# Shaping a helical minibinder against a cupin domain

A lysine stands in the middle of the binding site on this cupin type-2 domain-containing protein, offering a charged tip for salt bridges and a hydrocarbon stem for packing. A 75-residue minibinder meets it with two helices. The structures and outcomes described here are computed rather than measured, so any effect on binding may be mistaken.

Target sequence: MKIIRSKSFTGDRAWAALDIANMNGITTRLHWTDQPYKWHVNDGEEVFVVLDGQVRMCYREEGVEKETLLEAGDIFYAAVGTEHVARPLGEARILVIETEGSV

Starting binder: QSEAERLRELHRRQAREQHQWFDEQYEEAAKFVKSQEELRELVREFNAAEDRAYEEARAIHERLLREVEAREASQ

Structure prediction before any mutation:
């Protein structure tokens, strides 16, 4: 067993990951970042949980670009084929649950 | 501030600049793909390239840090 204190995790690079679990091909990782990820299209379902800080999530829904501010405790779900990019406001710590090897 | 701490700060700044560079290159390259499948492959390729570049720089930086820390410990 292990206890992970998410607010104490600081990476040496943007989106640095701490591997927590792989449950039959579903990975759970804790990320630290102070820089945006890439605008991309995921190929596996993704659950994106903000644990600390704030993230401006930009995504496309039914052809329309949208943006929302995720605060600590907020959850973003991306079905397969969701175009999106996460842009942190300062430092953020995020739990990502997704299919192993997906983007 | 110790020399070791300055070196750690240098590495962090360099890693930050490197990530920004790879993101900029990705954004330009992404304009040339025609399908979602191609875009997914491009993201993987750029992530792999960035990971390799980061690990190479980190290895050099860790060697240098060990030398600095050994020197400071002998004083």
């Amino acid at each position: 067993m292990k206890i992970i204190r998410s607010k104490s995790f600081t990476g040496d690079r943007a989106w640095a990951a701490l591997d927590i679990a792989n449950m039959n091909g579903i990975t759970t990782r804790l990320h630290w970042t102070d820089q945006p990820y890439k605008w991309h299209v995921n190929d596996g379902e993704e659950v994106f949980v903000v644990l600390d800080g704030q993230v401006r999530m930009c995504y496309r829904e039914e052809g329309v670009e949208k943006e929302t501010l995720l605060e600590a405790g907020d959850i973003f779900y991306a079905a397969v084929g969701t175009e999106h990019v996460a842009r942190p406001l300062g430092e953020a710590r995020i739990l990502v649950i997704e299919t192993e090897g997906s983007v | 501030q110790s020399e070791a701490e300055r070196l750690r700060e240098l590495h962090r700044r360099q890693a930050r600049e490197q990530h920004q560079w790879f993101d900029e290159q990705y954004e330009e390259a992404a304009k040339f793909v025609k399908s979602q499948e191609e875009l997914r492959e491009l993201v993987r390729e750029f992530n792999a390239a960035e990971d390799r570049a980061y690990e190479e720089a980190r290895a050099i930086h860790e060697r240098l840090l060990r030398e600095v820390e050994a020197r400071e410990a002998s004083q």

The lysine, target K38, contacts binder D23 and Y26 on helix 1 and N47 and E50 on helix 2. Each round mutates the template, meaning the best binder so far, and is judged against it.

## Round 1: R16→L/L39→Q

On helix 1, R16 forms a salt bridge with target D34 and contacts Q35; on helix 2, L39 rests against target H40. Predicted affinity falls, and neither mutation is kept. Q39 retains H40 and hydrogen-bonds to the target's V41 backbone, while L16 only packs against Q35. The lost charge pair may outweigh the new bond.

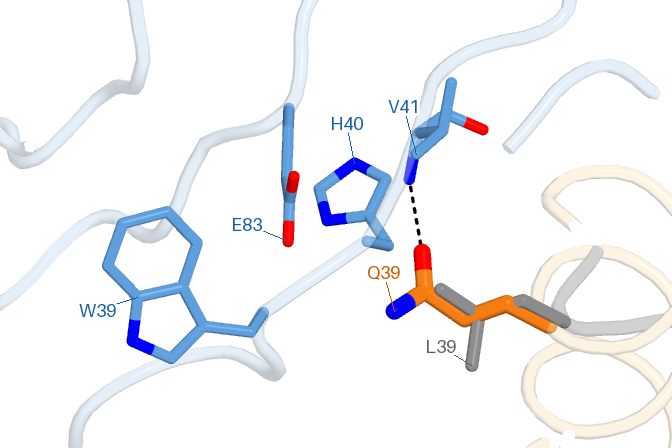
L39→Q, with the old side chain in gray, the new in orange and target W39, H40, V41 and E83 in blue. Dashes in these pictures mark polar contacts in a single prediction; the text follows the consensus of the predictions, so the two can differ.

## Round 2: H19→Y/L39→K

H19, on helix 1, lies against target A14 and Q35 and bonds to the P36 backbone; L39 touches target H40. The variant scores below the template. Y19 adds contact with target W15, and K39 pairs with target E83 but approaches the positive R60. That repulsion, or the loss of binder D23's bridge to K38, could be responsible.

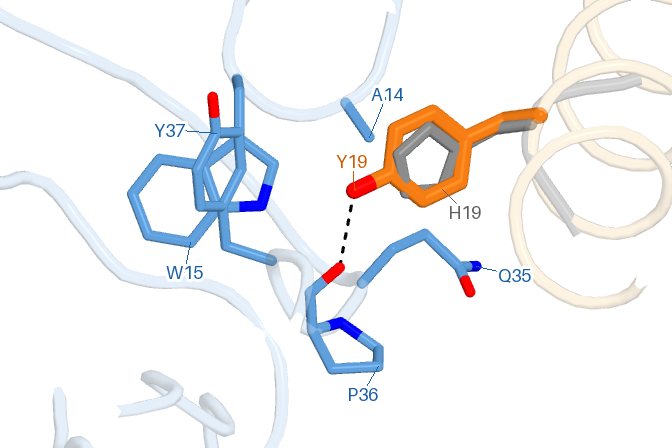
H19→Y beside target A14, W15, Q35 and P36.

## Round 3: V43→L/Y54→H

On helix 2, V43 packs against target H40 and V103, and Y54 against target R13. The pair is predicted to be harmless but no improvement, so the template stands. L43 additionally reaches target K38, while H54 and binder R58 engage target D12. These extra contacts bring no evident benefit.

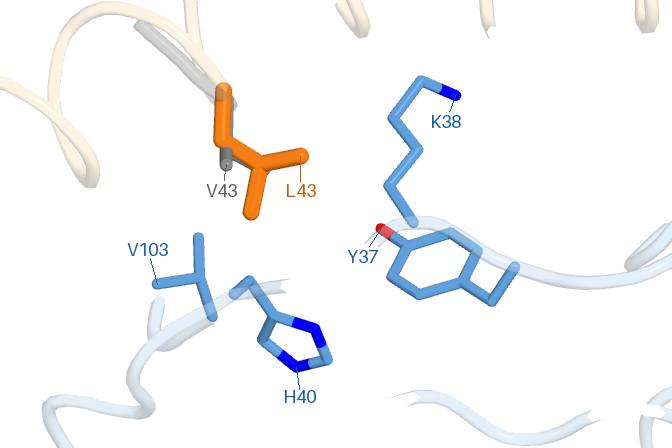
V43→L among target Y37, K38, H40 and V103.

## Round 4: Y26→D/R40→N

Y26 lies along target K38 and bonds to the W39 backbone. R40, on helix 2, touches target V41 and D43 and bonds to the V41 and N42 backbone. Computed binding goes down sharply, and the binder cannot be placed reliably. Both replacements may be too short to preserve the packing.

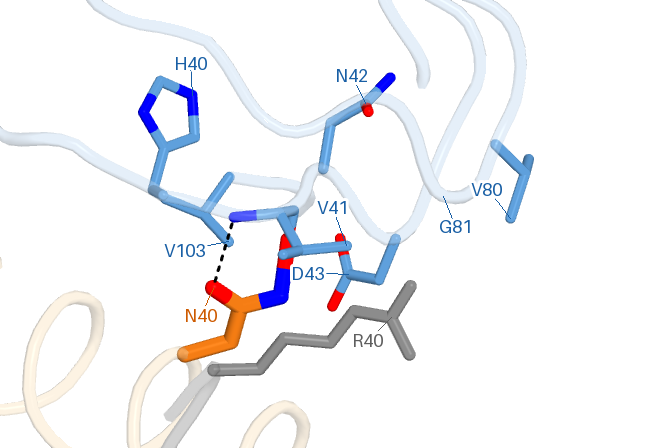
R40→N near target V41, N42 and D43.

## Round 5: H19→F/R40→I

Nonpolar side chains replace two that bond to the target's backbone, H19 at P36 and R40 at V41 and N42. Predicted affinity rises, and this variant becomes the template. F19 covers target A14, W15 and Q35, I40 keeps V41 and D43, and binder V43 reaches K38. Better hydrophobic packing plausibly compensates for losing those hydrogen bonds and the bridges from binder D23 to K38 and E50 to R13, though neither mutation can be credited alone.

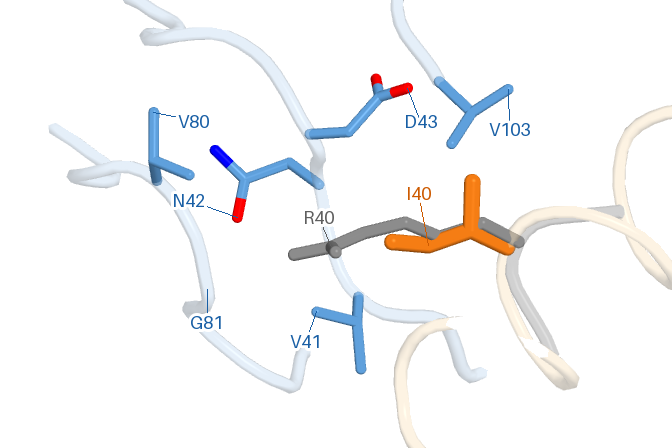
R40→I facing target V41, N42 and D43.

## Round 6: F19→H/Q36→R

F19, against target A14, W15 and Q35, reverts to histidine, while Q36, on helix 2 against target V41, becomes arginine. The variant scores about level with the template and is set aside. H19 gives up W15 but recovers its bond to P36, and the bridges from binder D23 and E50 return. R36 pairs with target E83 and bonds to the G81 backbone. Polar gains may balance the lost packing.

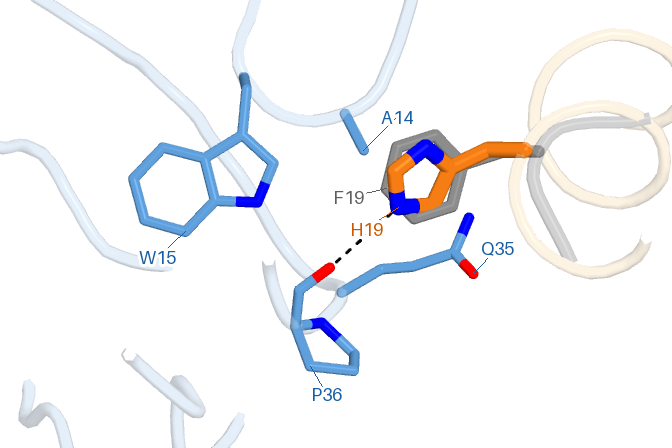
F19→H with target A14, W15, Q35 and P36.

## Round 7: Y26→R/R44→Q

Y26 contacts target K38 and W39. R44, on helix 2, bridges to target D43, bonds to the G101 backbone and touches V103. These mutations are predicted to be very harmful, leaving no dependable binding geometry. Arginine would put positive charge beside K38, and glutamine cannot form a salt bridge with D43; either could matter.

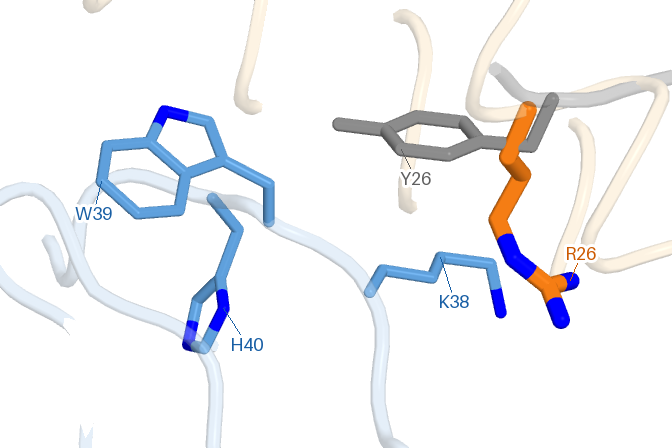
Y26→R laid onto the earlier design's pose, near target K38, W39 and H40.

## Round 8: R16→E/F19→L

R16 pairs with target D34 and touches Q35, next to the patch under F19 formed by target A14, W15 and Q35. Predicted affinity falls steeply, and the arrangement of the complex is uncertain. Glutamate probably repels D34, while leucine may cover less of the patch than a ring does.

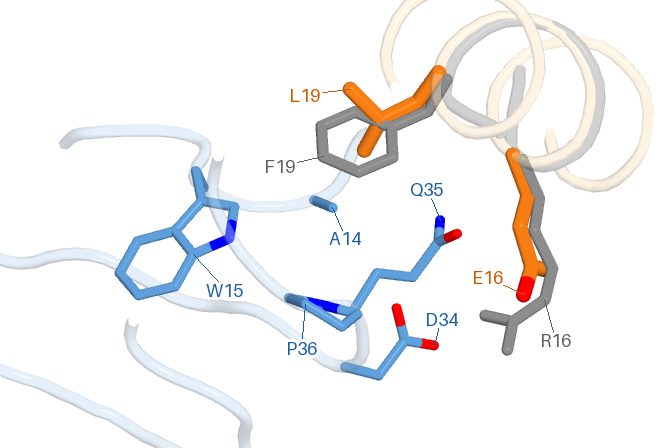
R16→E/F19→L superimposed on the earlier design's pose, with target A14, W15, D34 and Q35.

## Round 9: L39→R/D51→S

In this template L39 only grazes target W39, H40 and V41, and D51, further along helix 2, bridges to target R13. The variant scores far below the template. Without a trustworthy placement the cause is conjectural: serine removes a charge pair, and arginine might approach target R60, as lysine did at this position.

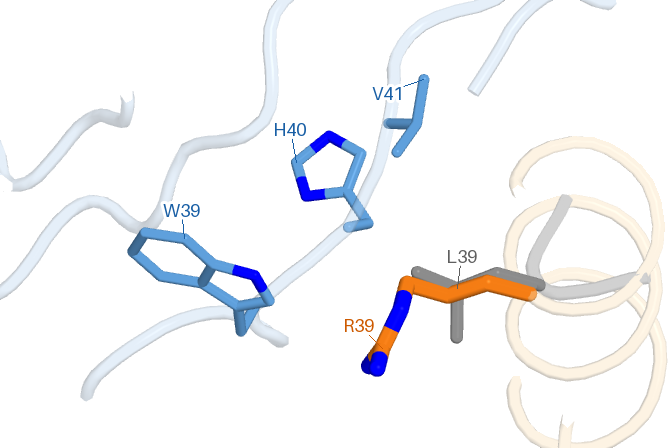
L39→R laid onto the earlier design's pose, beside target W39, H40 and V41.

## Round 10: R16→S/Q36→I

R16 contacts target D34 and Q35, and Q36 leans on target V41. Computed binding goes down. S16 hydrogen-bonds to Q35 but loses D34. I36 keeps V41, yet binder I40 slips off that residue and binder V43 leaves K38. Both the missing bridge and the looser packing could contribute.

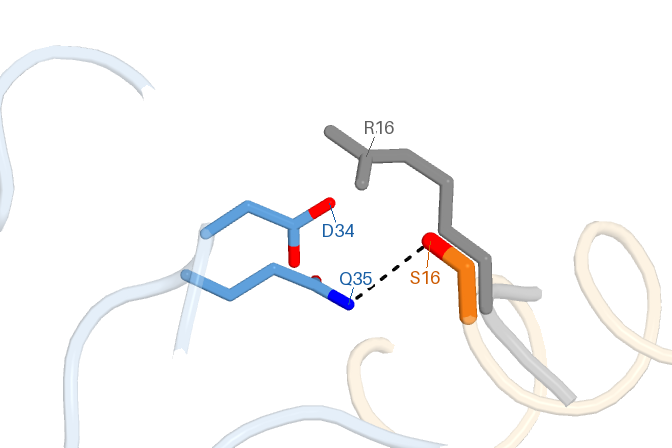
R16→S next to target D34 and Q35.

## Round 11: Q36→F/E37→K

Q36 touches target V41, whereas its neighbour E37 has no stable partner on the target. The pair is predicted to be severely harmful, and no reliable complex emerges. A rigid ring may fit poorly by V41, or the charge reversal may disturb the helix, but there are no contacts to settle the question.

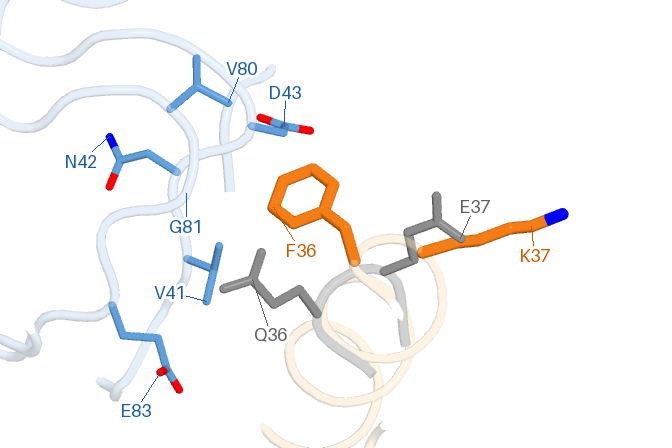
Q36→F/E37→K near target V41, G81 and E83.

## Round 12: Y26→K/E50→T

Both original residues hold target K38, Y26 by packing and E50 through a salt bridge. Predicted affinity falls a long way, with the binder's position left in doubt. Removing a ring and an acid while adding positive charge likely makes poor surroundings for the target's lysine.

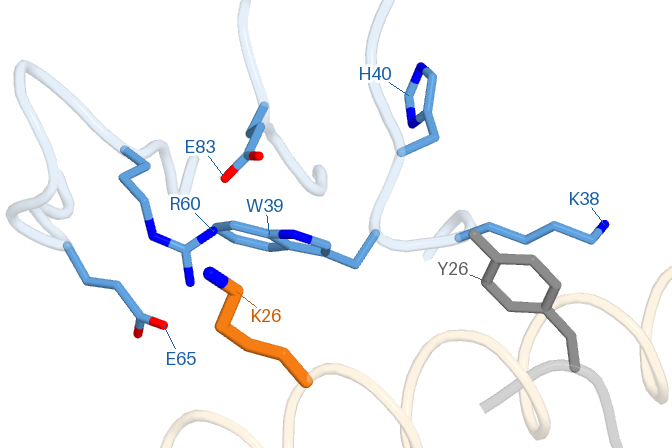
Y26→K overlaid on the earlier design's pose, with target K38, W39, H40 and R60.

## Round 13: F19→L/I40→F

F19 spans target A14, W15 and Q35, and I40 sits on target V41 and D43. Computed binding goes down markedly. F40 adds target N42, but L19 retains only Q35. Elsewhere, binder Q20, V43 and R44 lose contacts with target Q35, K38 and V103, respectively, although D23 regains K38. The uncovered patch is a likely cost, and the bulkier F40 may also shift helix 2.

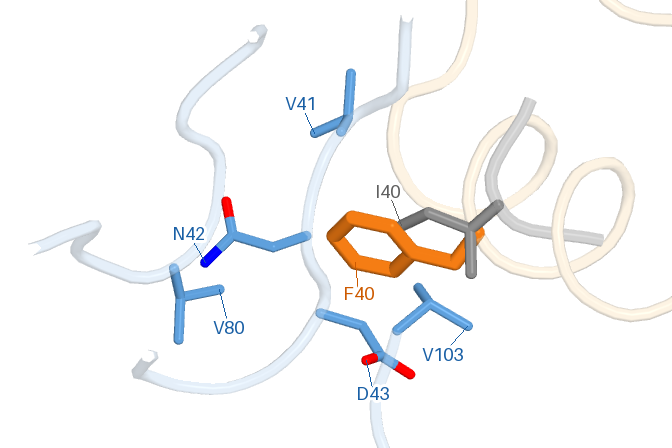
I40→F against target V41, N42 and D43.

## Round 14: F19→L/D51→S

This round replaces the ring on target A14, W15 and Q35 and the acid paired with target R13. The result scores far below the template. L19 merely brushes A14 and Q35, and S51 scarcely reaches R13. Binder E50 switches from K38 to R13, while D23 takes up K38. This exchange apparently cannot make up for weakening both sites.

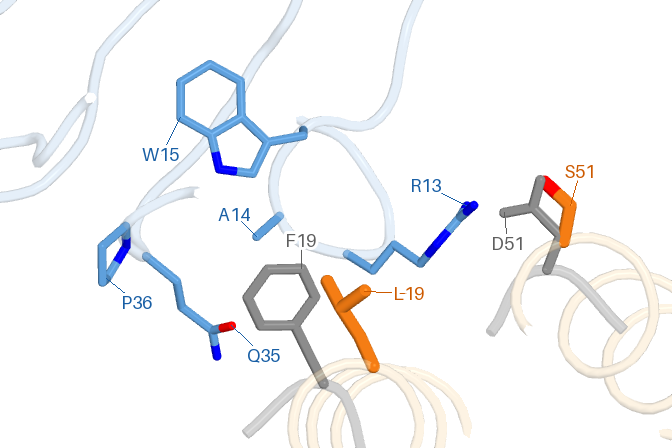
F19→L/D51→S with target R13, A14, W15 and Q35.

## Round 15: R16→D/F19→L

R16 supplies the positive partner for target D34, a helical turn from F19 on target A14, W15 and Q35. Mutating both is predicted to be strongly harmful. D16 puts negative charge near D34, and L19 touches only Q35. Binder R12 now bridges to D34 and D23 to K38, seemingly too little to offset the repulsion and lost packing.

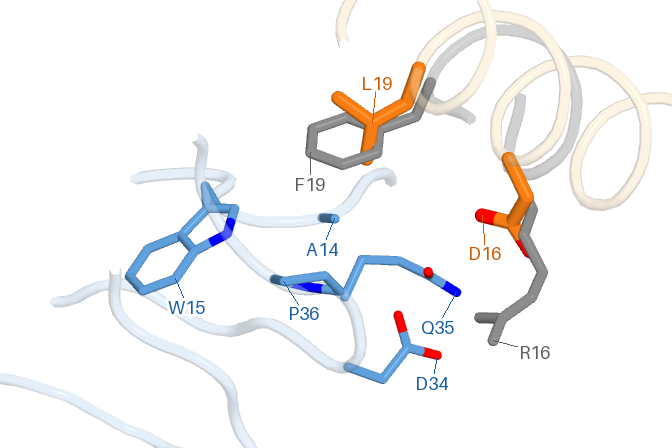
R16→D/F19→L beside target A14, W15, D34 and Q35.

## Round 16: F46→Y/N47→E

On helix 2, F46 lightly touches target K38, and N47 hydrogen-bonds to target Y37 and K38. Predicted affinity falls sharply. Y46 remains peripheral, E47 bonds only to Y37, and binder V43 loses K38. An acid might seem suited to a nearby lysine, but this position may need an amide, which both donates and accepts hydrogen bonds.

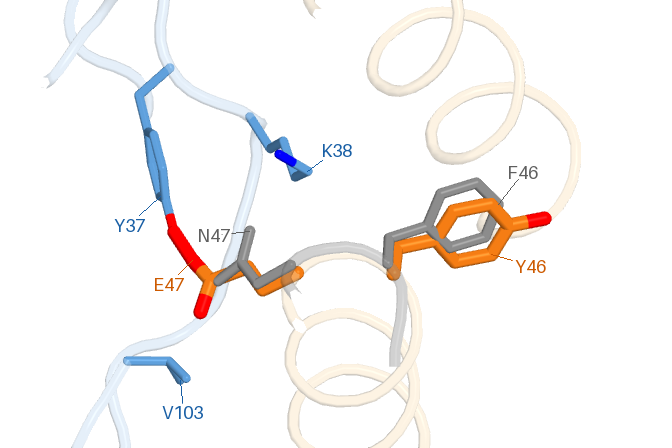
F46→Y/N47→E near target Y37, K38 and V103.

## Round 17: F19→Y/R44→K

F19 packs against target A14, W15 and Q35, while R44 engages target D43, G101 and V103. The pair is predicted to be helpful and joins the template. Y19 preserves the packing and adds a hydrogen bond to the target's P36 backbone; K44 keeps D43 and V103 but releases G101. Tyrosine seems to unite the advantages of phenylalanine and histidine, which would point to L39→K as the liability in round 2, although K44 may share the credit here.

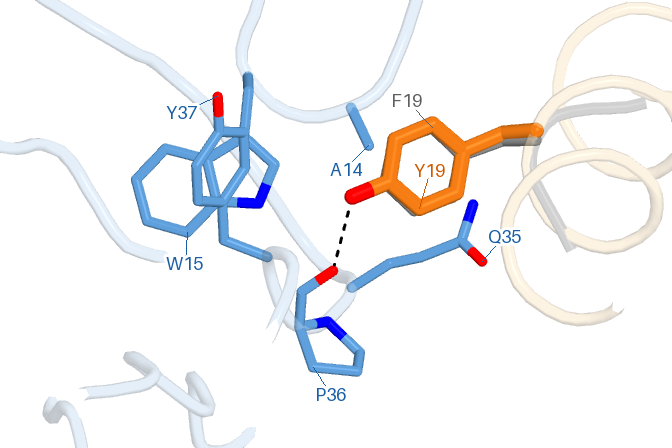
F19→Y among target A14, W15, Q35 and P36.

## Round 18: F46→Y/E50→P

F46 skims target K38, and E50 forms a salt bridge with it. Computed binding goes down greatly, so the template is unchanged. Y46 still makes little contact, P50 has no lasting partner, and binder Y19 moves from target A14, W15 and Q35 to R13. Besides removing the charge, proline probably distorts helix 2, which could explain so distant a shift.

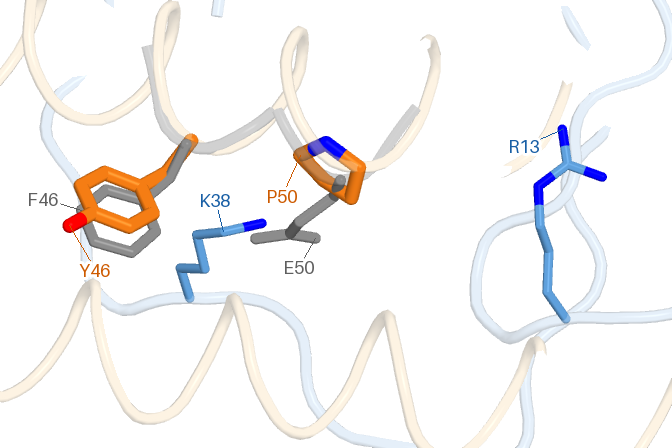
F46→Y/E50→P with target R13 and K38.

## The resulting binder: H19→Y/R40→I/R44→K

The best design is the one from round 17. It scores above the starting binder, and its interface is predicted with confidence.

Final binder: QSEAERLRELHRRQAREQYQWFDEQYEEAAKFVKSQEELIELVKEFNAAEDRAYEEARAIHERLLREVEAREASQ

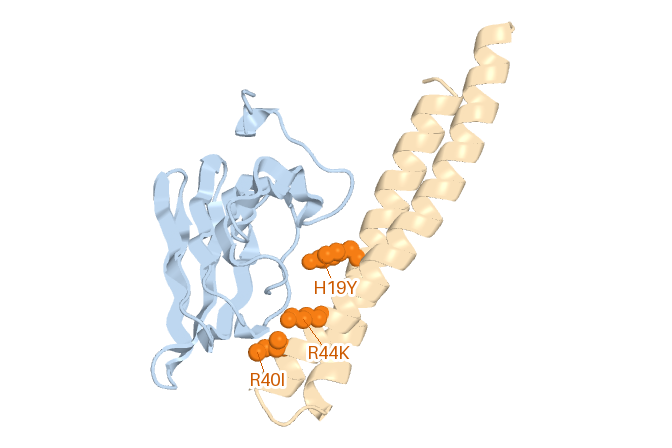
The final complex, with the target in pale blue, the binder in pale orange and the side chains of H19→Y/R40→I/R44→K as orange spheres.

## What the target wants from a binder

Because mutations came in pairs, preferences at single positions are inferences. The predictions favor surrounding target K38 with an aromatic side chain at binder position 26, a modest aliphatic one at 43, an amide at 47 and an acid at 50. On helix 1, they also favor arginine at 16 opposite target D34 and a ring at 19 over target A14, W15 and Q35, where tyrosine can bond to the P36 backbone as well.

On helix 2, the preferred pattern is leucine at 39 by target H40, isoleucine at 40 on target V41, a positive residue at 44 for target D43 and an acid at 51 for target R13. Position 36 appears to suit a long polar side chain, and 54 tolerates tyrosine or histidine.

The predictions argue against leucine at 19, an acid at 16 or 47, a charged residue at 26, positive charge at 39 and proline at 50. Phenylalanine at 36 or 40 is also suspect. New contacts elsewhere seldom appear to repay the loss of ring packing or an established charge pair.